# Reading a nanobody interface on a bacterial sulfatase-domain protein

The target is a bacterial protein annotated as containing a sulfatase N-terminal domain, and the sequence used here may represent just one domain of it.

Target sequence: MNLFERQTTINDRATALTYQISTVSFALSGLINKDYRLSFRQNLNLILIMTAQQIHLIDRLLHFHDPINRTSIMHRVFIGQARMIAGLWPQFHEKGSLEFFSDKQLEYFQYSDILSDNEIHYPRHSLLWEYGEEIAKTADQSKNHSIILLTSETYRYSYIDNSDMMHFIYG

The binding site is a helical surface formed by two stretches of the target, His56 to Phe78 and Glu99 to Gln110, which mix charged, polar and hydrophobic side chains. The binder is a 113-residue nanobody (VHH), numbered sequentially along its chain rather than by an antibody scheme.

Starting binder: QVQLVESGGGLVQPGRSLRLSCAASGYTFDIIVMAWYRQAPGKQRELVASILYFGFTRYADSVKGRFTISRDNGKNTVYLQMNSLKPEDTAVYYCNVDGGQYWGQGTQVTVSS

The two are predicted to dock like this:
Amino acid sequence: MNLFERQTTINDRATALTYQISTVSFALSGLINKDYRLSFRQNLNLILIMTAQQIHLIDRLLHFHDPINRTSIMHRVFIGQARMIAGLWPQFHEKGSLEFFSDKQLEYFQYSDILSDNEIHYPRHSLLWEYGEEIAKTADQSKNHSIILLTSETYRYSYIDNSDMMHFIYG
Amino acid sequence: QVQLVESGGGLVQPGRSLRLSCAASGYTFDIIVMAWYRQAPGKQRELVASILYFGFTRYADSVKGRFTISRDNGKNTVYLQMNSLKPEDTAVYYCNVDGGQYWGQGTQVTVSS
């Protein structure tokens, strides 16, 4: 595989992951909005936070799936998401969205575990539990365990328990 | 085989500067985040500063404006320039990569008159 073909493969993988982020974000936001009738600003904030959460989760999974190309793929995912947000919502700028995602990436690296090993319940301080709490707070539903579990289980299903997208992208 | 080697610590008077370095070796993949933590005796380890592969940085409030984190991606090395040092900065300083659980020996920084 020559350098051009390898760069095309990295671009295709980053595009697929960007599509996955959007698919999960809109599905999860839709499920929450169905029950809680969120404002336009709340829905926008949810999409931004969900995007940042998934960018970091994908990075943790790339550590195992594609460690050599990790940085190149993640940089393209960051930019692709920032461009999509700026294109969908005129009040956002690509640079501002990229800075937001970067700051959240640094924040999320402070959590050590994605899931507690072999736990029936998500333990407090796991990444996916903290993600759920962040979403509930953004929806003005702090400590709403239904939202927390919905979020955590959606991410677990989409990226960990049923990793069909990762297997499709990486074999 | 993975190693984190911190250096550059020492005993200095308040108001002086130190520059810490940490070389990461044995990694076969790109490192996204490099960070500095510190731990004083009897206290929890705390984040001091972190830096993304792309150069974006974050600092603890207690060190903003005094400390500067930087990295050299070609050498997998992170630096911490510590200016205007205070006695409360006294701690063992550790580097960390990608939020991992591996920790080196650290480097002692002691700020005392």

Every structure and binding effect described here comes from computation, not from experiment. Each variant is built from the best design so far, called the incumbent, and compared with it. Edits always refer to the binder.

## 1. L52F

Does L52F, in CDR2, strengthen binding to the target? No, predicted binding gets far weaker.

The binder's Leu52 rests against the target's Ser102 and Leu106. With phenylalanine there, the model finds no reliable pose, so there are no new contacts to interpret. A rigid ring may fit poorly where a branched aliphatic side chain sits comfortably. Leucine stays.

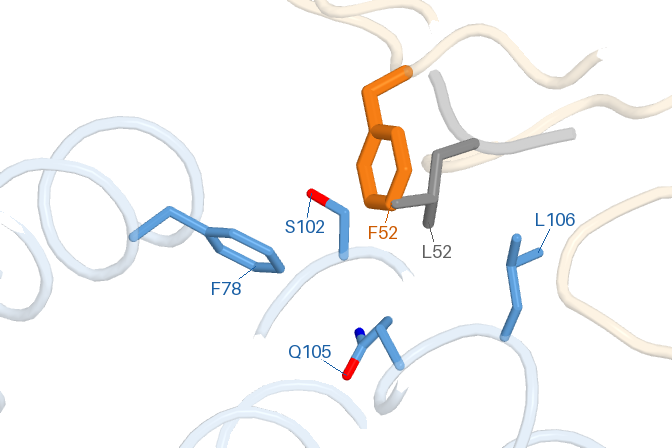
L52F near target Phe78, Ser102, Gln105 and Leu106, with the old side chain in gray, the new one in orange and target residues in blue. Throughout, dashed lines are the polar contacts of just the one model drawn; only those that persist from model to model count as bonds in the text.

## 2. F54W

Which better describes the F54W variant: a stronger binder than the incumbent, or a weaker one? A stronger one, by prediction.

Phe54, in CDR2, contacts the target's His75. Tryptophan keeps that contact, reaches Phe78 and forms a hydrogen bond with Ser102. Its larger ring system and indole NH plausibly suit a spot where aromatic surface lies beside a hydroxyl group. This variant becomes the incumbent.

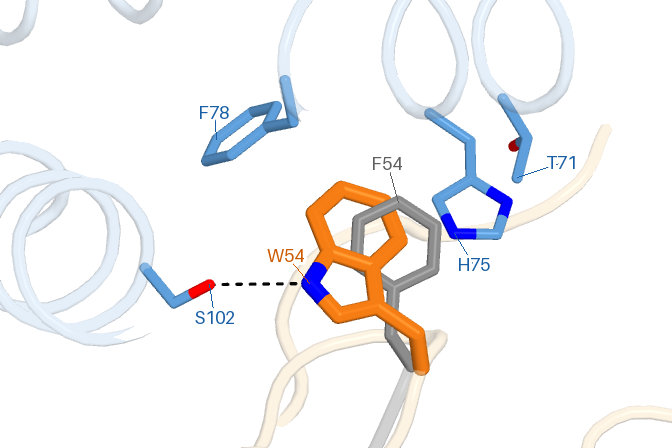
F54W with target Thr71, His75, Phe78 and Ser102.

## 3. F29S and D30Q

Are F29S and D30Q together likely to strengthen binding? Yes, the pair is predicted to help.

In the incumbent's CDR1, Phe29 leans on the target's Pro67 and Asp30 on Thr71. Ser29 keeps the Pro67 contact, touches His63, and hydrogen-bonds to His63 and Arg70. Gln30 stays against Thr71 and hydrogen-bonds along the target backbone at Pro67, Ile68, Arg70 and Thr71.

Neutral polar residues seem to suit this stretch of accessible backbone, although the credit cannot be divided between the edits. Both are carried forward.

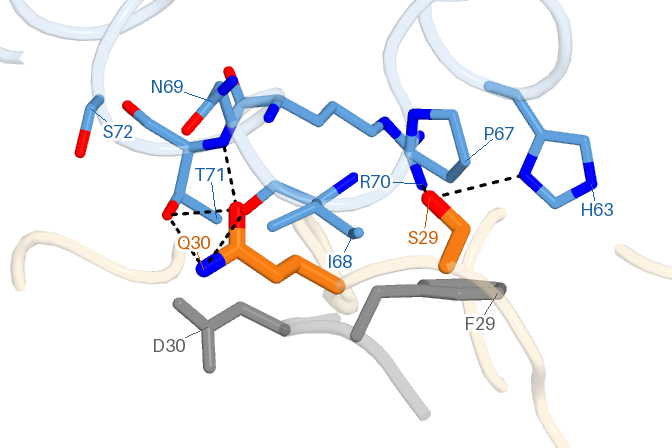
F29S and D30Q with target His63 and the stretch from Pro67 to Ser72.

## 4. W54Q

Would W54Q hurt how this binder sticks to the target? Yes, it is predicted to hurt badly.

The incumbent's Trp54 lies against the target's Met74, His75 and Phe78. Glutamine touches Thr71 and His75 instead, and the whole pose shifts. Binder Leu52 moves from target Leu106 to Phe78, while CDR1 gives up packing against Pro67 and Thr71. Glutamine can hydrogen-bond, but it lacks the broad ring that probably helps seat the binder. Tryptophan remains.

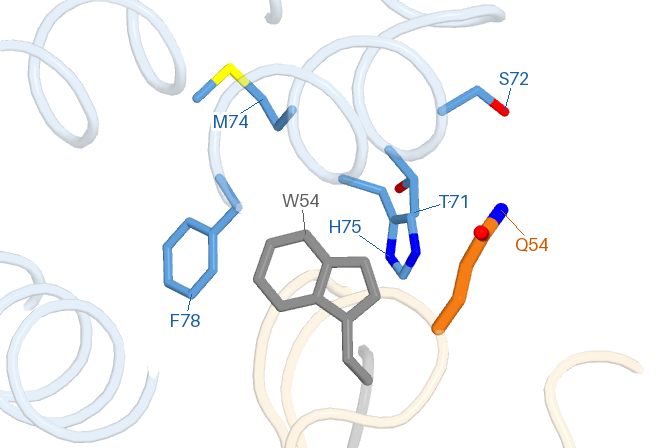
W54Q with target Thr71, Ser72, Met74, His75 and Phe78.

## 5. G99W

Does G99W, in CDR3, strengthen binding? Yes, predicted binding improves.

Gly99 has no side chain and only grazes the target's Phe109. Tryptophan reaches a different patch, made of His56, Asp59, Arg60 and His63. Though these residues are polar, histidine rings and arginine's flat guanidinium group can be good partners for an indole, which may explain the gain.

Elsewhere, binder Ala35 and Ser50 meet Phe109 as Ile32 leaves it, and binder Gln30 settles against Ile68. This is the new incumbent.

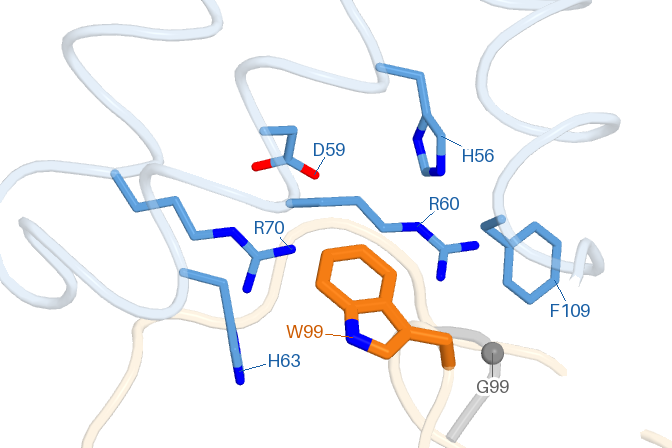
G99W with target His56, Asp59, Arg60, His63, Arg70 and Phe109.

## 6. T28E and A35L

Is the variant carrying T28E and A35L a stronger binder than the incumbent, or a weaker one? A much weaker one, in the model.

Both edits lie in CDR1. Position 28 only skims the target's Pro67, whether as threonine or glutamate. Ala35 touches target Phe109, but the larger leucine finds no stable partner. Binder Ser50 also loses Phe109, which now meets binder Ile32 and Asp98, and binder Trp99 loses Asp59.

Crowding near Phe109 is a plausible cause, but neither edit is tested alone. Both are dropped.

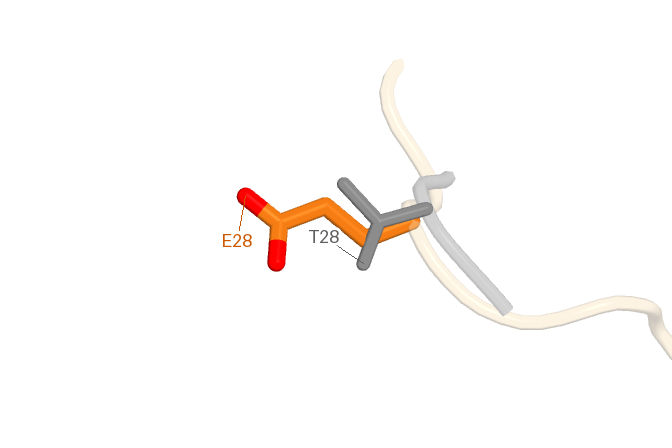
T28E, with no target residue close enough to be drawn.

## 7. V33H

Is V33H likely to strengthen binding? No, the prediction is that it weakens it.

Val33, in CDR1, sits against the target's Leu106 and Phe109. Histidine keeps only Phe109. Binder Ala35 and Ser50 lose their hold on that ring as Ile32 and Leu52 move onto it. A compact, nonpolar side chain probably matches this hydrophobic patch better than a polar ring does, and valine is kept.

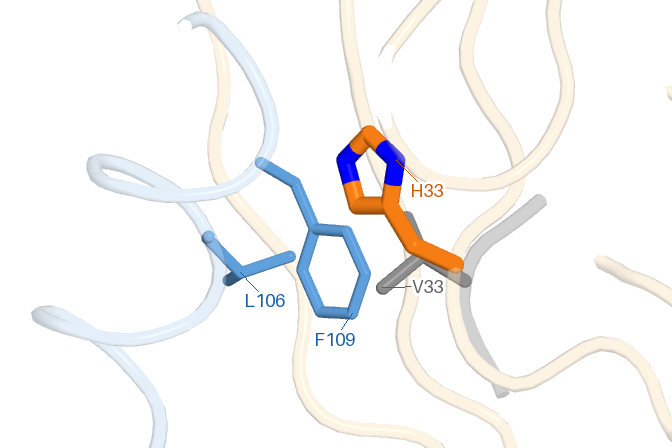
V33H with target Leu106 and Phe109.

## 8. D98P

Would D98P hurt the binder's grip? Yes, it is predicted to.

Asp98, in CDR3, forms a salt bridge with the target's Arg70. Proline has no charge to offer and instead rests against target Phe109, as does the neighboring Trp99. That added packing apparently cannot repay the lost ion pair, and proline may also constrain the loop. The incumbent stands.

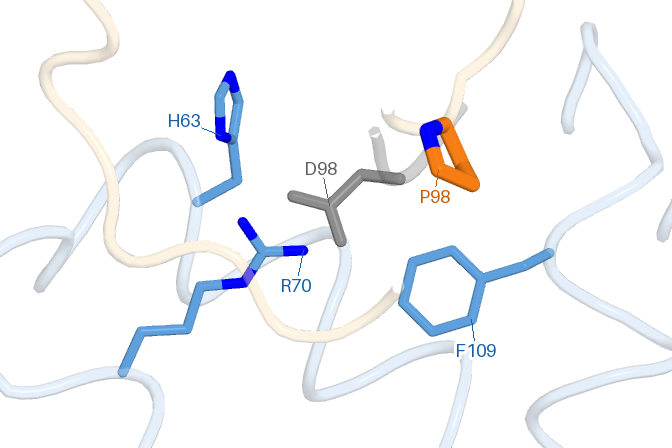
D98P with target His63, Arg70 and Phe109.

## 9. W54F

Does restoring phenylalanine with W54F strengthen binding? No, modelled binding gets weaker.

Trp54 spans the target's Met74, His75 and Phe78 and hydrogen-bonds to Ser102. Phenylalanine retains only Phe78, and its ring has no hydrogen-bond donor. Tryptophan has now beaten phenylalanine in two backgrounds, which suggests that its size and polar NH add something beyond aromatic character. Trp54 stays.

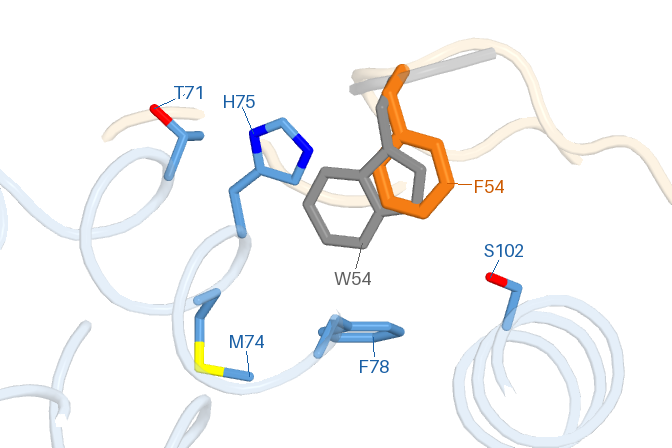
W54F with target Thr71, Met74, His75, Phe78 and Ser102.

## 10. L52F and Y53D

Which better describes the variant with L52F and Y53D: stronger than the incumbent, or weaker? Far weaker, by prediction.

Leu52 contacts the target's Ser102, Gln105 and Leu106, whereas phenylalanine trades Leu106 for Phe78. Next door in CDR2, Asp53 keeps the tyrosine's contact with target Thr71 and adds a hydrogen bond to it. Meanwhile, binder Ala35 and Ser50 come away from Phe109.

The poor showing of L52F alone makes it the likelier cause, though Y53D may contribute. Neither edit is kept.

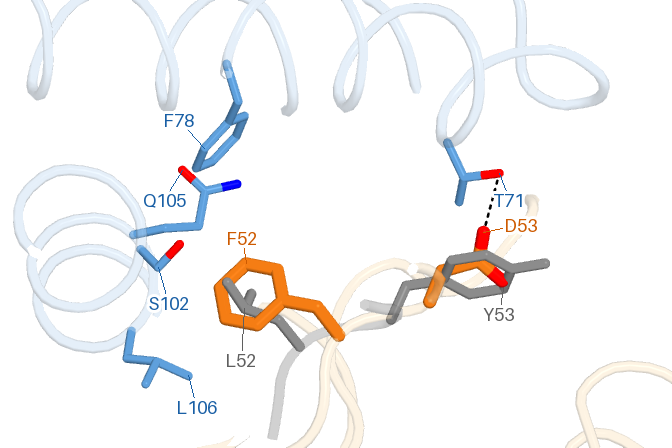
L52F and Y53D with target Thr71, Phe78, Ser102, Gln105 and Leu106.

## 11. Y53S

Is Y53S likely to strengthen binding? No, it is predicted to be about neutral.

Tyr53 lies against the target's Thr71, which the much smaller serine hardly reaches. Losing the ring at no clear cost suggests that this contact contributes little. With nothing gained, the incumbent keeps its tyrosine.

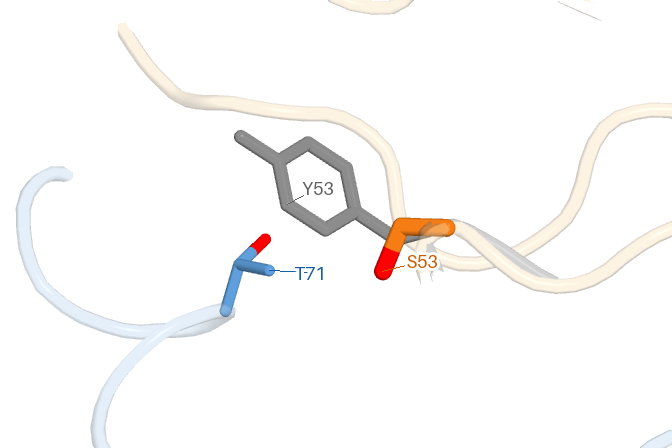
Y53S with target Thr71.

## 12. R58Y

Would R58Y hurt binding? Yes, the predicted loss is large.

Arg58, in CDR2, forms a salt bridge with the target's Asp103 and lies along Leu106 and Glu107. Tyrosine merely brushes Leu106. The effect spreads to CDR1, where Ser29 loses packing against target His63 and Gln30 loses hydrogen bonds to Pro67 and Ile68. This acidic edge of the site probably calls for a positive charge, so arginine stays.

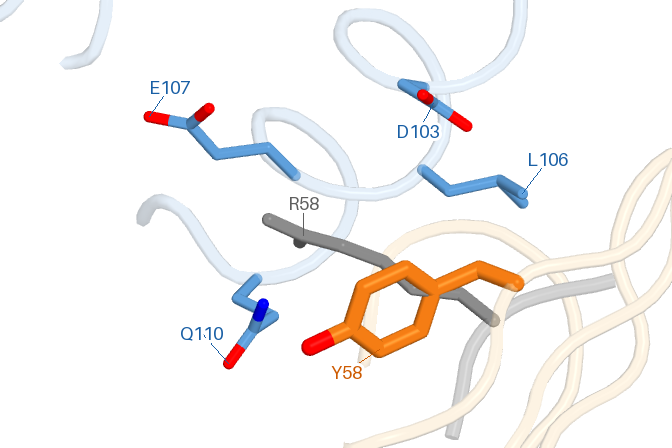
R58Y with target Asp103, Leu106, Glu107 and Gln110.

## 13. Y53H

Does Y53H strengthen binding? No, computed binding stays about the same.

Histidine touches the target's Thr71 just as tyrosine does. Together with the serine variant, this suggests that position 53 tolerates quite different uncharged side chains. The incumbent is unchanged.

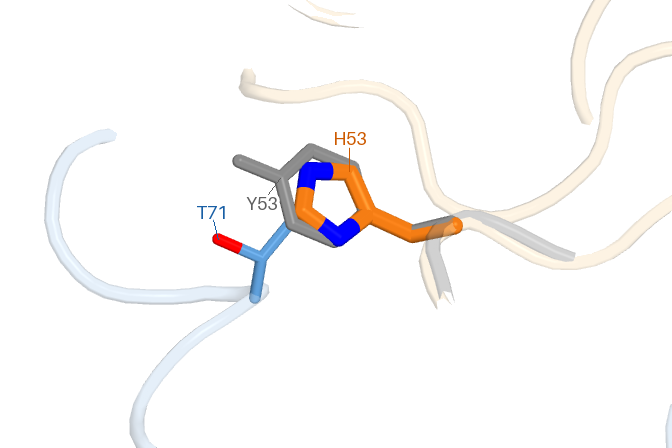
Y53H with target Thr71.

## 14. W54F and W99G

Do W54F and W99G together make a stronger binder or a weaker one? A far weaker one, according to the model.

Phe54 keeps the target's His75 and Phe78 but loses Met74 and the hydrogen bond to Ser102. Gly99 abandons the patch from His56 to His63 and is left with a glancing contact to Phe109. The drop is larger than for W54F alone, consistent with each tryptophan making its own contribution. Both tryptophans are retained.

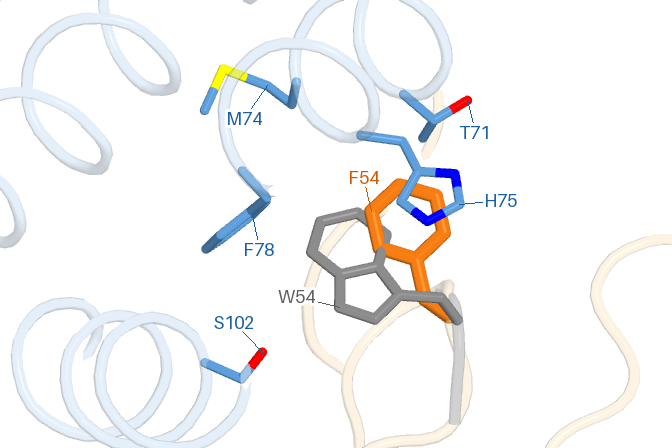
W54F with target Thr71, Met74, His75, Phe78 and Ser102.

## 15. D98E

Is D98E likely to strengthen binding? No, it is expected to weaken it.

Glutamate preserves aspartate's salt bridge to the target's Arg70, so charge does not explain the result. The visible loss is next door, where binder Trp99 no longer touches target Asp59. The longer side chain may nudge CDR3 out of position, though that is a tentative reading. Aspartate stays.

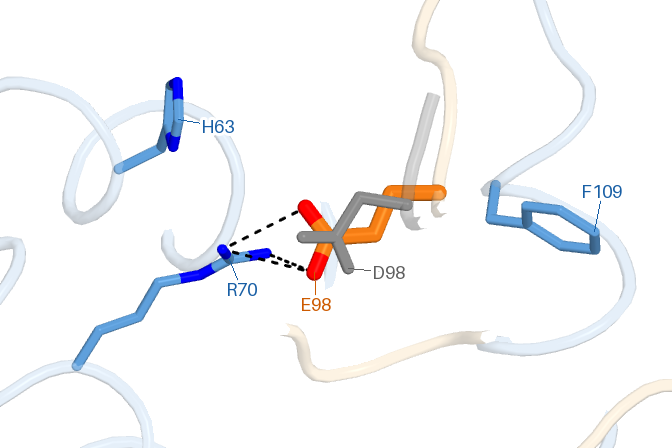
D98E with target His63, Arg70 and Phe109.

## 16. Q30N

Would Q30N hurt how the binder sticks? No, the prediction shows no real effect.

The shorter asparagine keeps hydrogen bonds to the target's Arg70 and Thr71 but gives up glutamine's links to Pro67 and Ile68. Binder Ser29 also loses target His63. These contacts may matter less than they appear to, a reminder that extra hydrogen bonds need not mean tighter predicted binding. Gln30 remains.

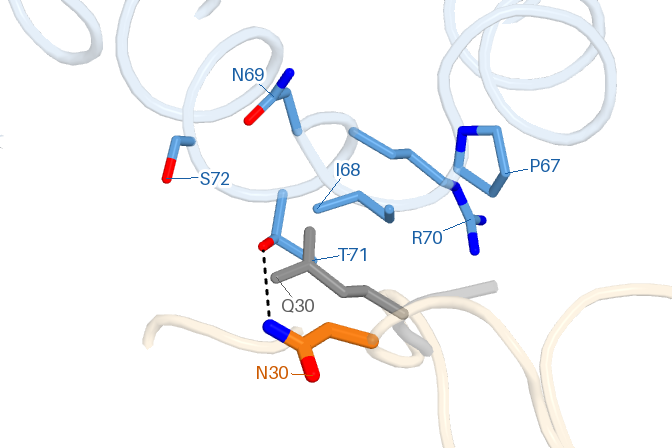
Q30N with the target stretch from Pro67 to Ser72.

## 17. R58K

Does R58K strengthen binding? No, predicted binding is essentially unchanged.

Like arginine, lysine forms a salt bridge with the target's Asp103 and touches Leu106, although it loses Glu107. Set beside the tyrosine variant, this points to a flexible, positively charged side chain as the feature that matters. The incumbent keeps Arg58.

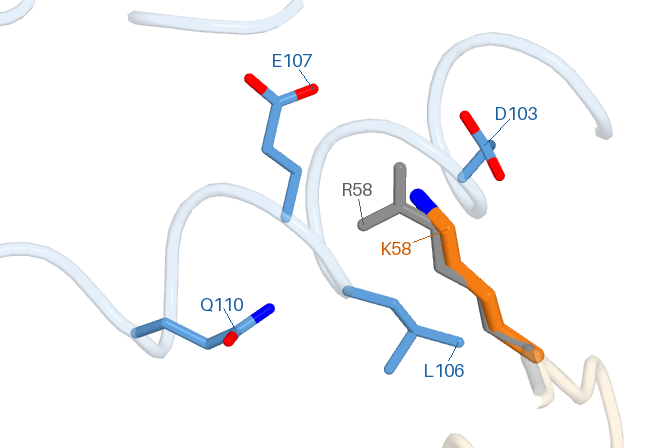
R58K with target Asp103, Leu106, Glu107 and Gln110.

## What this target wants from a binder

The best design overall is variant 5, which carries F29S, D30Q, F54W and G99W. It is predicted to bind far better than the starting nanobody, and its interface is modelled with confidence.

Final binder: QVQLVESGGGLVQPGRSLRLSCAASGYTSQIIVMAWYRQAPGKQRELVASILYWGFTRYADSVKGRFTISRDNGKNTVYLQMNSLKPEDTAVYYCNVDWGQYWGQGTQVTVSS

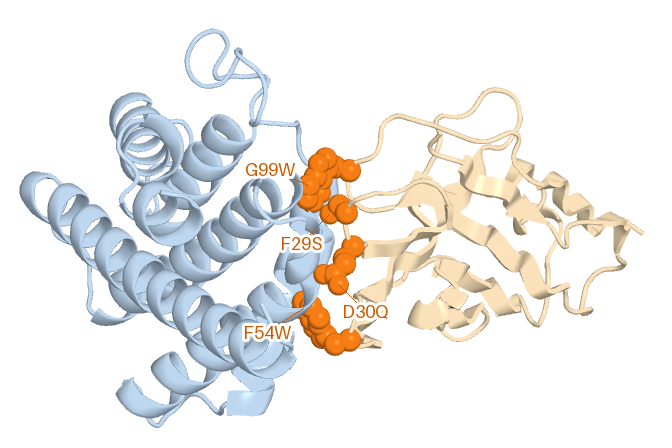
The final complex, with the target in pale blue, the binder in pale orange and the side chains that differ from the start as orange spheres.

The predictions favor tryptophan at two binder positions: 54, against the target's Met74, His75, Phe78 and Ser102, and 99, against His56, Asp59, Arg60 and His63. They also favor matched charges, with aspartate at binder position 98 facing Arg70 and arginine or lysine at 58 facing Asp103.

Around the target's Leu106 and Phe109, the preference is for the binder's aliphatic Val33 and Leu52, and possibly for the small Ala35. Along the target stretch from Pro67 to Thr71, the favored CDR1 pairs serine at 29 with glutamine or asparagine at 30. Binder position 53 is permissive, accepting tyrosine, serine or histidine.

The predictions argue against rings at binder positions 33 and 52, smaller replacements for either tryptophan, and removing the charge at 58 or 98. At position 98, even the longer glutamate is disfavored, so keeping a salt bridge is no guarantee of keeping the fit.